A tryptophan stands in a loop of the target, a bacterial nuclease, in a region that also holds phenylalanines and leucines from nearby strands, loops and a helix. The binder is a 67-residue helical minibinder. Every structure and binding outcome here is a computational estimate, and none has been measured.

The target sequence is: MNEKHIEKKLREAVRGMGGIAAKFVSPGWDGVPDRLLLFSGGKAAFVEVKKPGGKLKPLQQKRKRQLEALGFKVYVLDGIEQIGGILDDIQTT

The starting binder is: MSEEEKELRKRIKQARAEAKELITKVASIYKKSGKGGDDEEEEKAIEELHKAITELLELRPELEEAS

Predicted starting complex, target first:
């Protein structure tokens, strides 16, 4: 299973809940998470999709901390089994 | 607290409020369109949201340097 397949499963699950899994682009800010999830009620979260066993690079870790300090939730997703828990966590907070 | 720090905190507060409003706007646009075929309004709102979040990323380090 590769990163693209995991990303597709994430997009499908988000869409099934009525949300948007948009690509996030921030020129000049390397290492930001690839995906921005948006739901009704003003709920949002960032997701960095990795191949199985993949880890955040140092710059990605820094970006995650910066976004979390701003009040955004940031998740690392490296397996399709994690998607449900991430989506539940977003909805309950 | 310096006047520079007070100004930066105000700007951050405003940018966070704008980002939250944009998140709500994008979700509302998507819901109205349903299946999302023609998404020009949605794409524009997402671009505005990207800019708002980018501004927040730029402002936080400035506040830390000013404080």
């Amino acid at each position: 299973m590769n990163e693209k397949h995991i990303e597709k499963k994430l997009r499908e699950a988000v869409r099934g809940m009525g949300g948007i899994a948009a690509k996030f682009v921030s020129p000049g800010w390397d290492g930001v998470p690839d995906r921005l999830l948006l739901f009704s009620g003003g709920k949002a979260a960032f997701v960095e999709v990795k191949k199985p066993g993949g880890k955040l690079k140092p710059l990605q870790q820094k970006r995650k901390r910066q976004l979390e300090a701003l009040g955004f939730k940031v998740y690392v997703l490296d397996g399709i089994e994690q998607i449900g828990g991430i989506l539940d966590d977003i909805q309950t907070t | 607290m310096s006047e520079e720090e007070k100004e930066l905190r105000k700007r951050i507060k405003q940018a966070r409020a704008e980002a939250k409003e944009l998140i709500t706007k994008v979700a509302s646009i998507y819901k109205k369109s349903g299946k999302g075929g023609d998404d020009e309004e949605e794409e524009k709102a997402i671009e505005e949201l990207h800019k708002a979040i980018t501004e927040l990323l730029e402002l936080r380090p400035e506040l830390e340097e000013a404080s």

Each mutant makes one edit to the parent sequence, meaning the best design so far. The starting design cannot be placed on the target with confidence.

## Glutamate 42 to isoleucine

What does E42I do in the binder's second helix? Computed binding stays about the same. The new isoleucine only grazes target I20, so trading a charge for a hydrophobic group seems to add little here. The parent sequence stays.

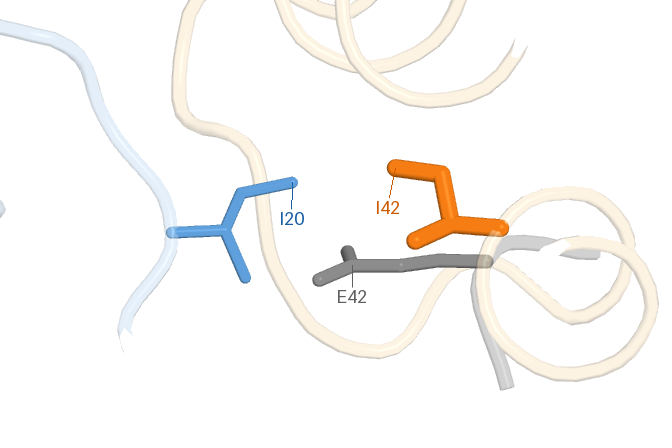
E42I near target I20, with the old side chain in gray, the new one in orange and target residues in blue. Each close-up shows one of several predicted models, with close polar atoms joined by dashes; the discussion ignores those that don't recur across predictions.

## Isoleucine 23 to histidine

How does I23H fare in the first helix? It is predicted to bind worse and is dropped. Neither version has a reliable placement, so no contact explains the result, though a polar ring may be a poor substitute for a branched hydrocarbon.

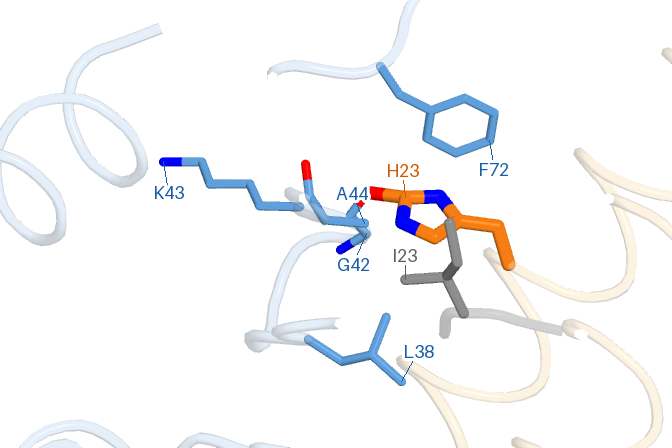
I23H with target L38, G42, A44 and F72.

## Leucine 57 to tyrosine

What follows from L57Y in the second helix? Computed binding goes down, and the leucine stays. Tyrosine brings a larger, flatter side chain and a hydroxyl, but with the binding geometry unsettled, the cause is uncertain.

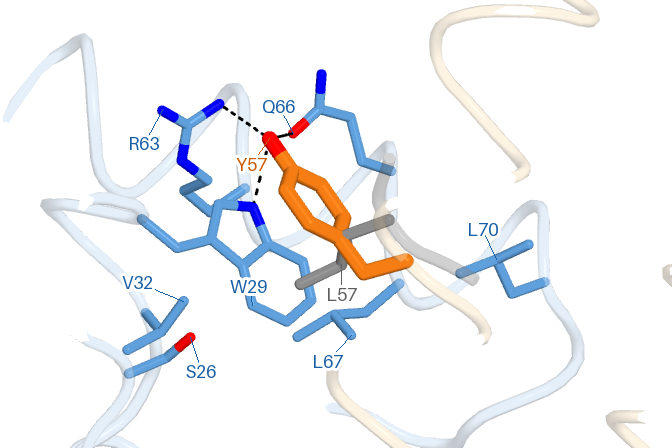
L57Y with target W29, V32, L67 and L70.

## Histidine 50 to glutamine

Does H50Q, also in the second helix, change the prediction? It comes out about level and is not kept. Q50 lies against target F24 and V25 and hydrogen-bonds to the backbone of V25. Its amide suits an exposed backbone, but histidine can form hydrogen bonds too, which may explain the tie.

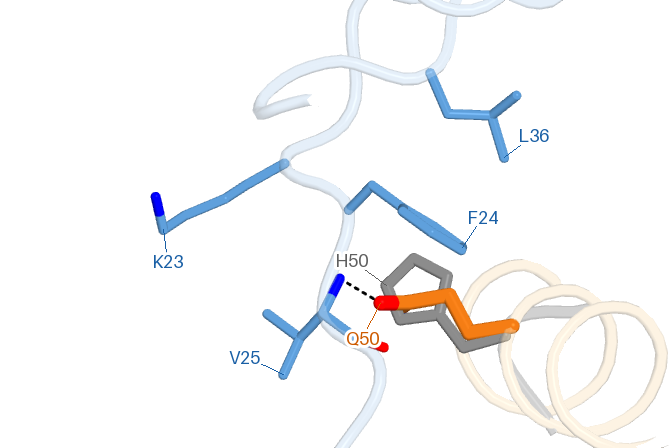
H50Q with target K23, F24, V25 and L36.

## Isoleucine 53 to lysine

What happens with I53K, one turn further along? The edit is expected to reduce affinity and is discarded. The mutant has no dependable pose to inspect, although a charge would be costly if this position has to be buried.

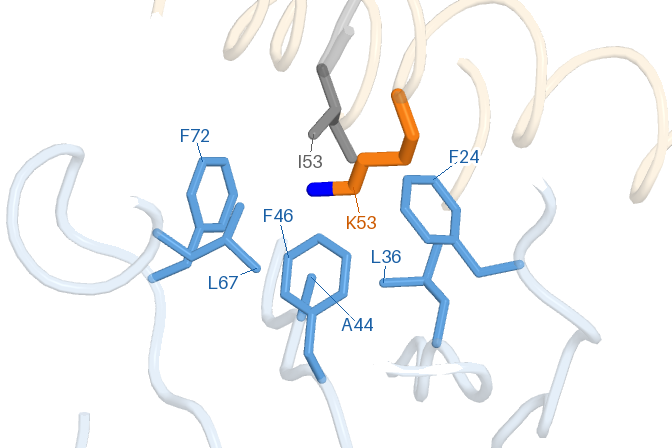
I53K with target F24, L36, F46 and F72.

## Leucine 56 to tyrosine

How does L56Y, in the same helix, compare? It comes out behind in the prediction, so L56 remains. The extra bulk or the hydroxyl could be responsible, but the model offers no trustworthy contacts to decide between them.

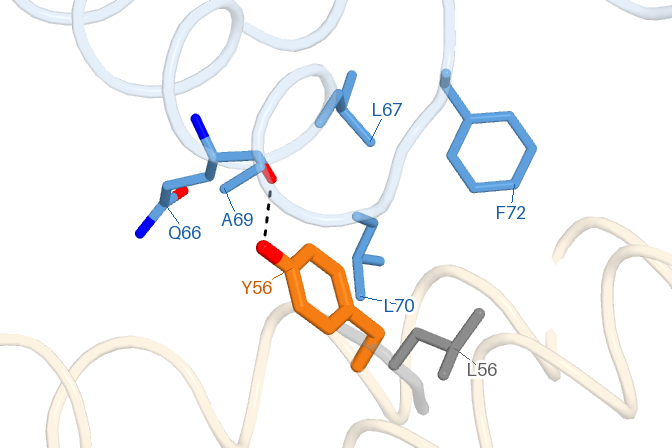
L56Y with target L67, L70 and F72.

## Leucine 57 to isoleucine

What about L57I, which keeps the size but moves the branch? It is computed to be unfavorable and is set aside. The placement is again uncertain. Since tyrosine also falls behind here, leucine's shape may matter as well as its hydrophobicity.

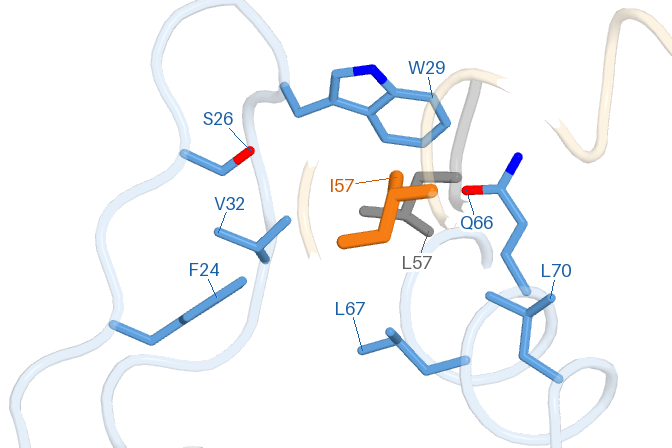
L57I with target W29, V32, L67 and L70.

## Arginine 60 to lysine

What is the effect of R60K, late in the second helix? Predicted binding is essentially unchanged, and the arginine stays. Both side chains are long and positive, and neither design settles into a clear position on the target.

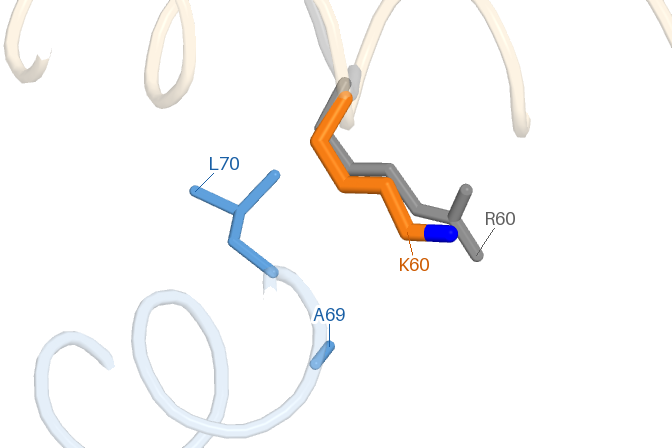
R60K with target A69 and L70.

## Glutamate 62 to glutamine

How does E62Q, near the end of that helix, turn out? It is predicted to bind better and joins the parent sequence. Q62 makes no consistent contact with the target, so contacts do not explain the gain. Removing a negative charge may act indirectly. The new parent sequence does have a modelled interface against which edits can be read.

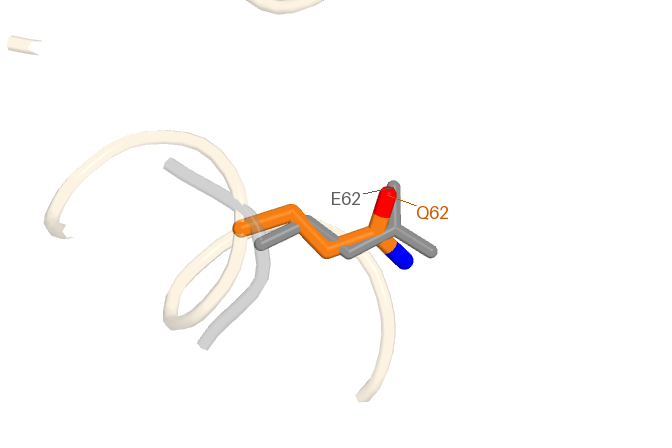
E62Q, with no target residue close enough to be drawn.

## Glutamate 42 to aspartate

What does the shorter acid in E42D do? Computed binding goes down, and the edit is left out. Binder E42 brushes target I20, whereas D42 has no lasting contact. Elsewhere, binder V26 picks up target I20 while binder Y30 loses target G18. Isoleucine made little difference earlier, so the problem may be specific to aspartate, which is a poor helix former.

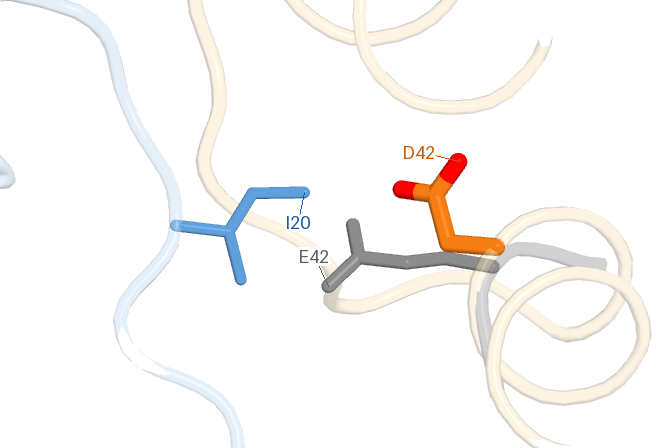
E42D with target I20.

## Isoleucine 23 to valine

What comes of trimming one carbon with I23V? The mutant is predicted to bind worse and is not carried forward. Both side chains rest on target L38, G42 and A44, so the contacts alone do not explain it. Valine may fill that space less fully. Together with the histidine result, this suggests a need for a well-fitted hydrophobic group.

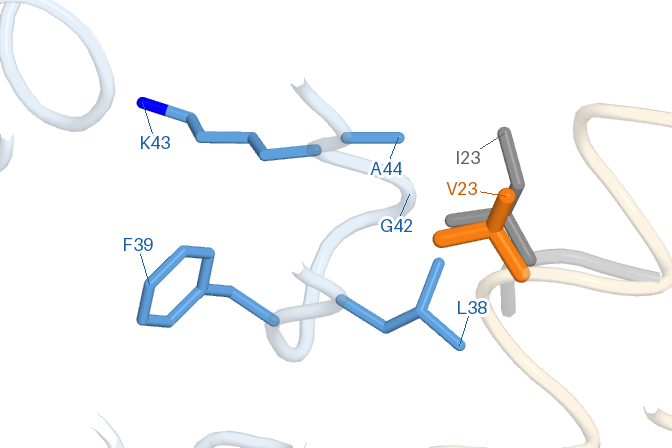
I23V with target L38, G42 and A44.

## Glutamate 58 to threonine

How does E58T fare in the second helix? The prediction hardly moves, and the parent sequence stands. Binder E58 lies against target W29, which the shorter threonine only skims. That contact appears to contribute little.

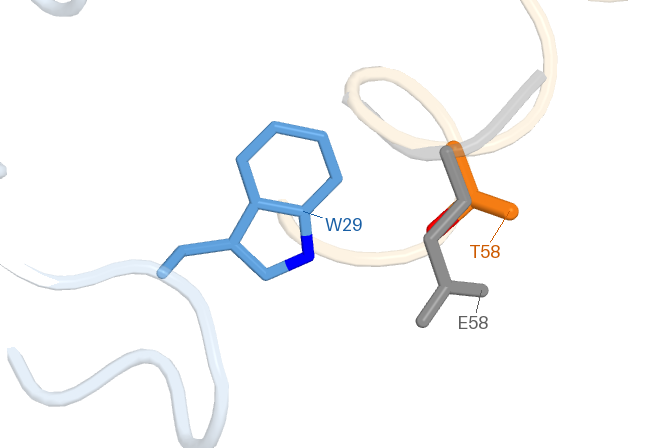
E58T with target W29.

## Threonine 24 to serine

What does T24S do in the first helix? Expected affinity is about the same, so the threonine is retained. Either residue makes only glancing contact with target G42, and the methyl group seems dispensable.

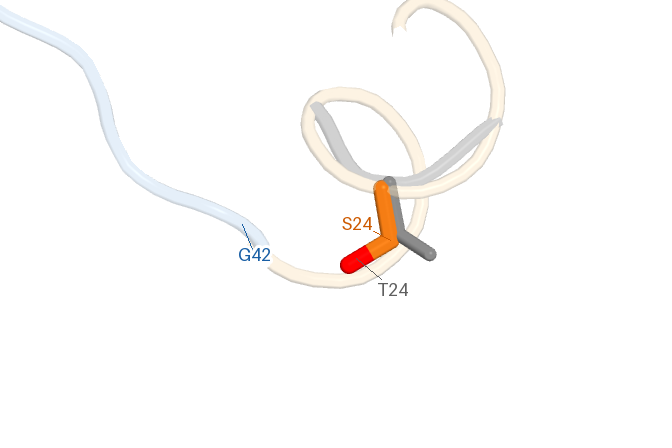
T24S with target G42.

## Alanine 27 to methionine

What follows from A27M, one turn along the first helix? It is expected to enhance affinity greatly and enters the parent sequence. Binder A27 sits against target F39 and S40, while M27 reaches target I20, L38 and F39. The long, flexible side chain probably covers hydrophobic strand surface that alanine cannot reach. The gain comes even though binder R16 loses target L70 and binder Y30 loses target G18.

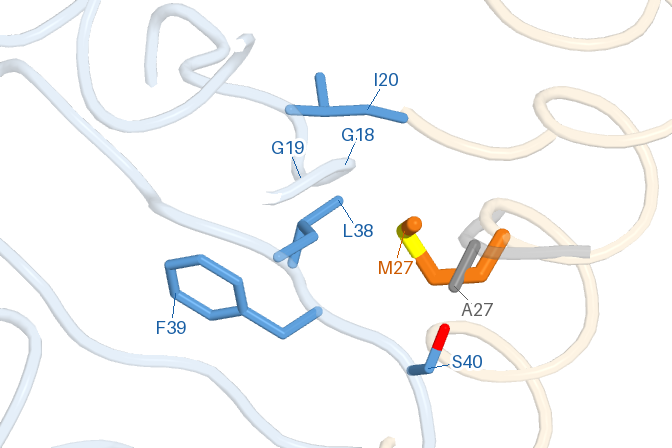
A27M with target I20, L38, F39 and S40.

## Leucine 56 to valine

How does L56V compare? It comes out far behind in the prediction and is rejected. Binder L56 touches target L70 and F72, but valine keeps only L70. Binder L57 also loses target L70, while binder M27 adds target S40. Valine seems too short to span the patch, and since tyrosine also did worse, size alone is unlikely to be the answer.

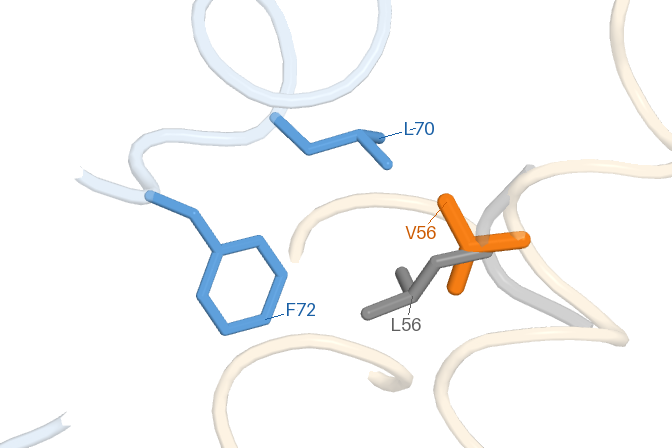
L56V with target L70 and F72.

## Leucine 49 to aspartate

What happens with L49D in the middle of the second helix? Computed binding drops sharply, so the leucine stays. Binder L49 nestles against target L36 and L38, whereas the mutant can no longer be placed with confidence. A carboxylate there would likely give up both water and hydrophobic packing with no partner to compensate.

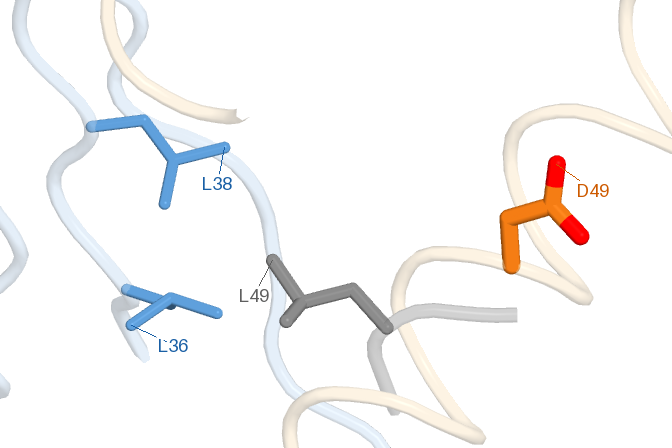
L49D laid onto the earlier design's pose, with target L36 and L38.

## Leucine 57 to phenylalanine

What does the ring in L57F bring? The edit is computed to be strongly unfavorable and is dropped. Binder L57 meets target W29, L67 and L70. F57 keeps W29 and L67, adds V32 and Q66, and loses L70, while binder I53 loses target F72. The ring may disturb neighboring packing. With tyrosine and isoleucine also behind, this spot appears to select for leucine's shape.

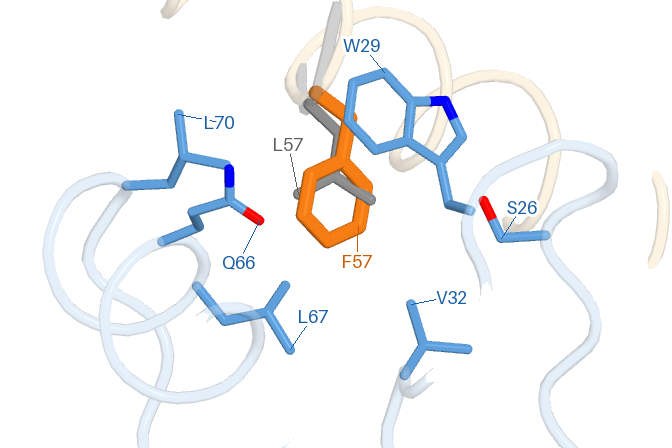
L57F with target W29, V32, Q66, L67 and L70.

## Proline 61 to glutamine

How does P61Q fare, late in the second helix? It is predicted to bind far better and is adopted. Binder P61 only grazes target W29, whereas Q61 lies against that ring and hydrogen-bonds to target Q66. Binder R60 gains target Q66 and A69, and binder R16 regains target L70, while binder I46 and L57 lose target A22 and L70, respectively. Glutamine probably helps by pairing a packing surface with a polar tip, and removing proline may also steady the helix.

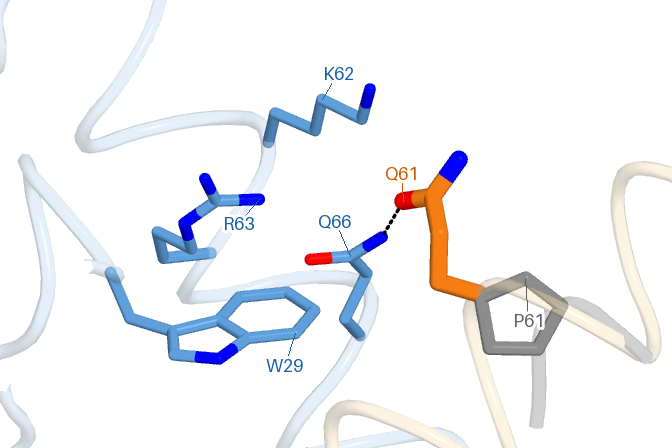
P61Q with target W29, K62, R63 and Q66.

## The resulting design

The best design combines E62Q, A27M and P61Q. It is predicted to bind far better than the start and has a confidently modelled interface.

Its sequence is: MSEEEKELRKRIKQARAEAKELITKVMSIYKKSGKGGDDEEEEKAIEELHKAITELLELRQQLEEAS

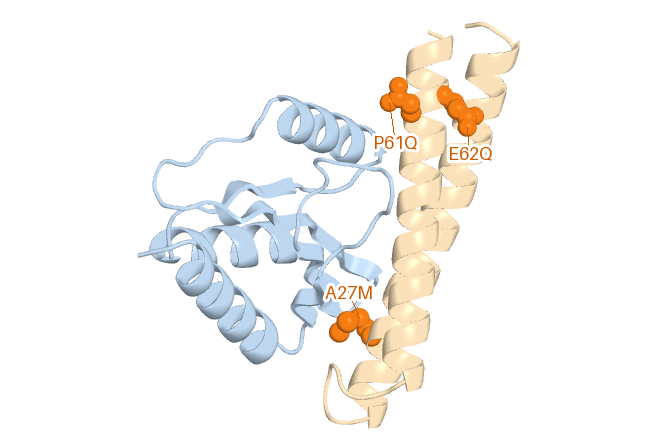
The final complex, with the target in pale blue, the binder in pale orange and the side chains that differ from the start as orange spheres.

## What this target wants

The predictions favor a closely fitted hydrophobic core drawn from both binder helices. In the first, isoleucine at 23 covers target L38, G42 and A44, and methionine at 27 reaches target I20, L38 and F39. In the second, leucine at 49 meets target L36 and L38, and isoleucine at 53 meets target F24, F46 and F72. Leucine at 56 spans target L70 and F72, and leucine at 57 sits against target W29 and L67.

Around this core, the predictions favor glutamine at binder 61, where it engages target W29 and Q66, and at 62, for reasons the contacts leave open. Binder R16, K31, H50, T54 and E64 add modelled hydrogen bonds, though their individual worth is not established. Binder positions 24, 50, 58 and 60 tolerate the one substitution tried at each.

The predictions argue against charge at binder 49 or 53, valine at 23 or 56, histidine at 23, tyrosine at 56, aromatic rings or isoleucine at 57, aspartate at 42 and proline at 61.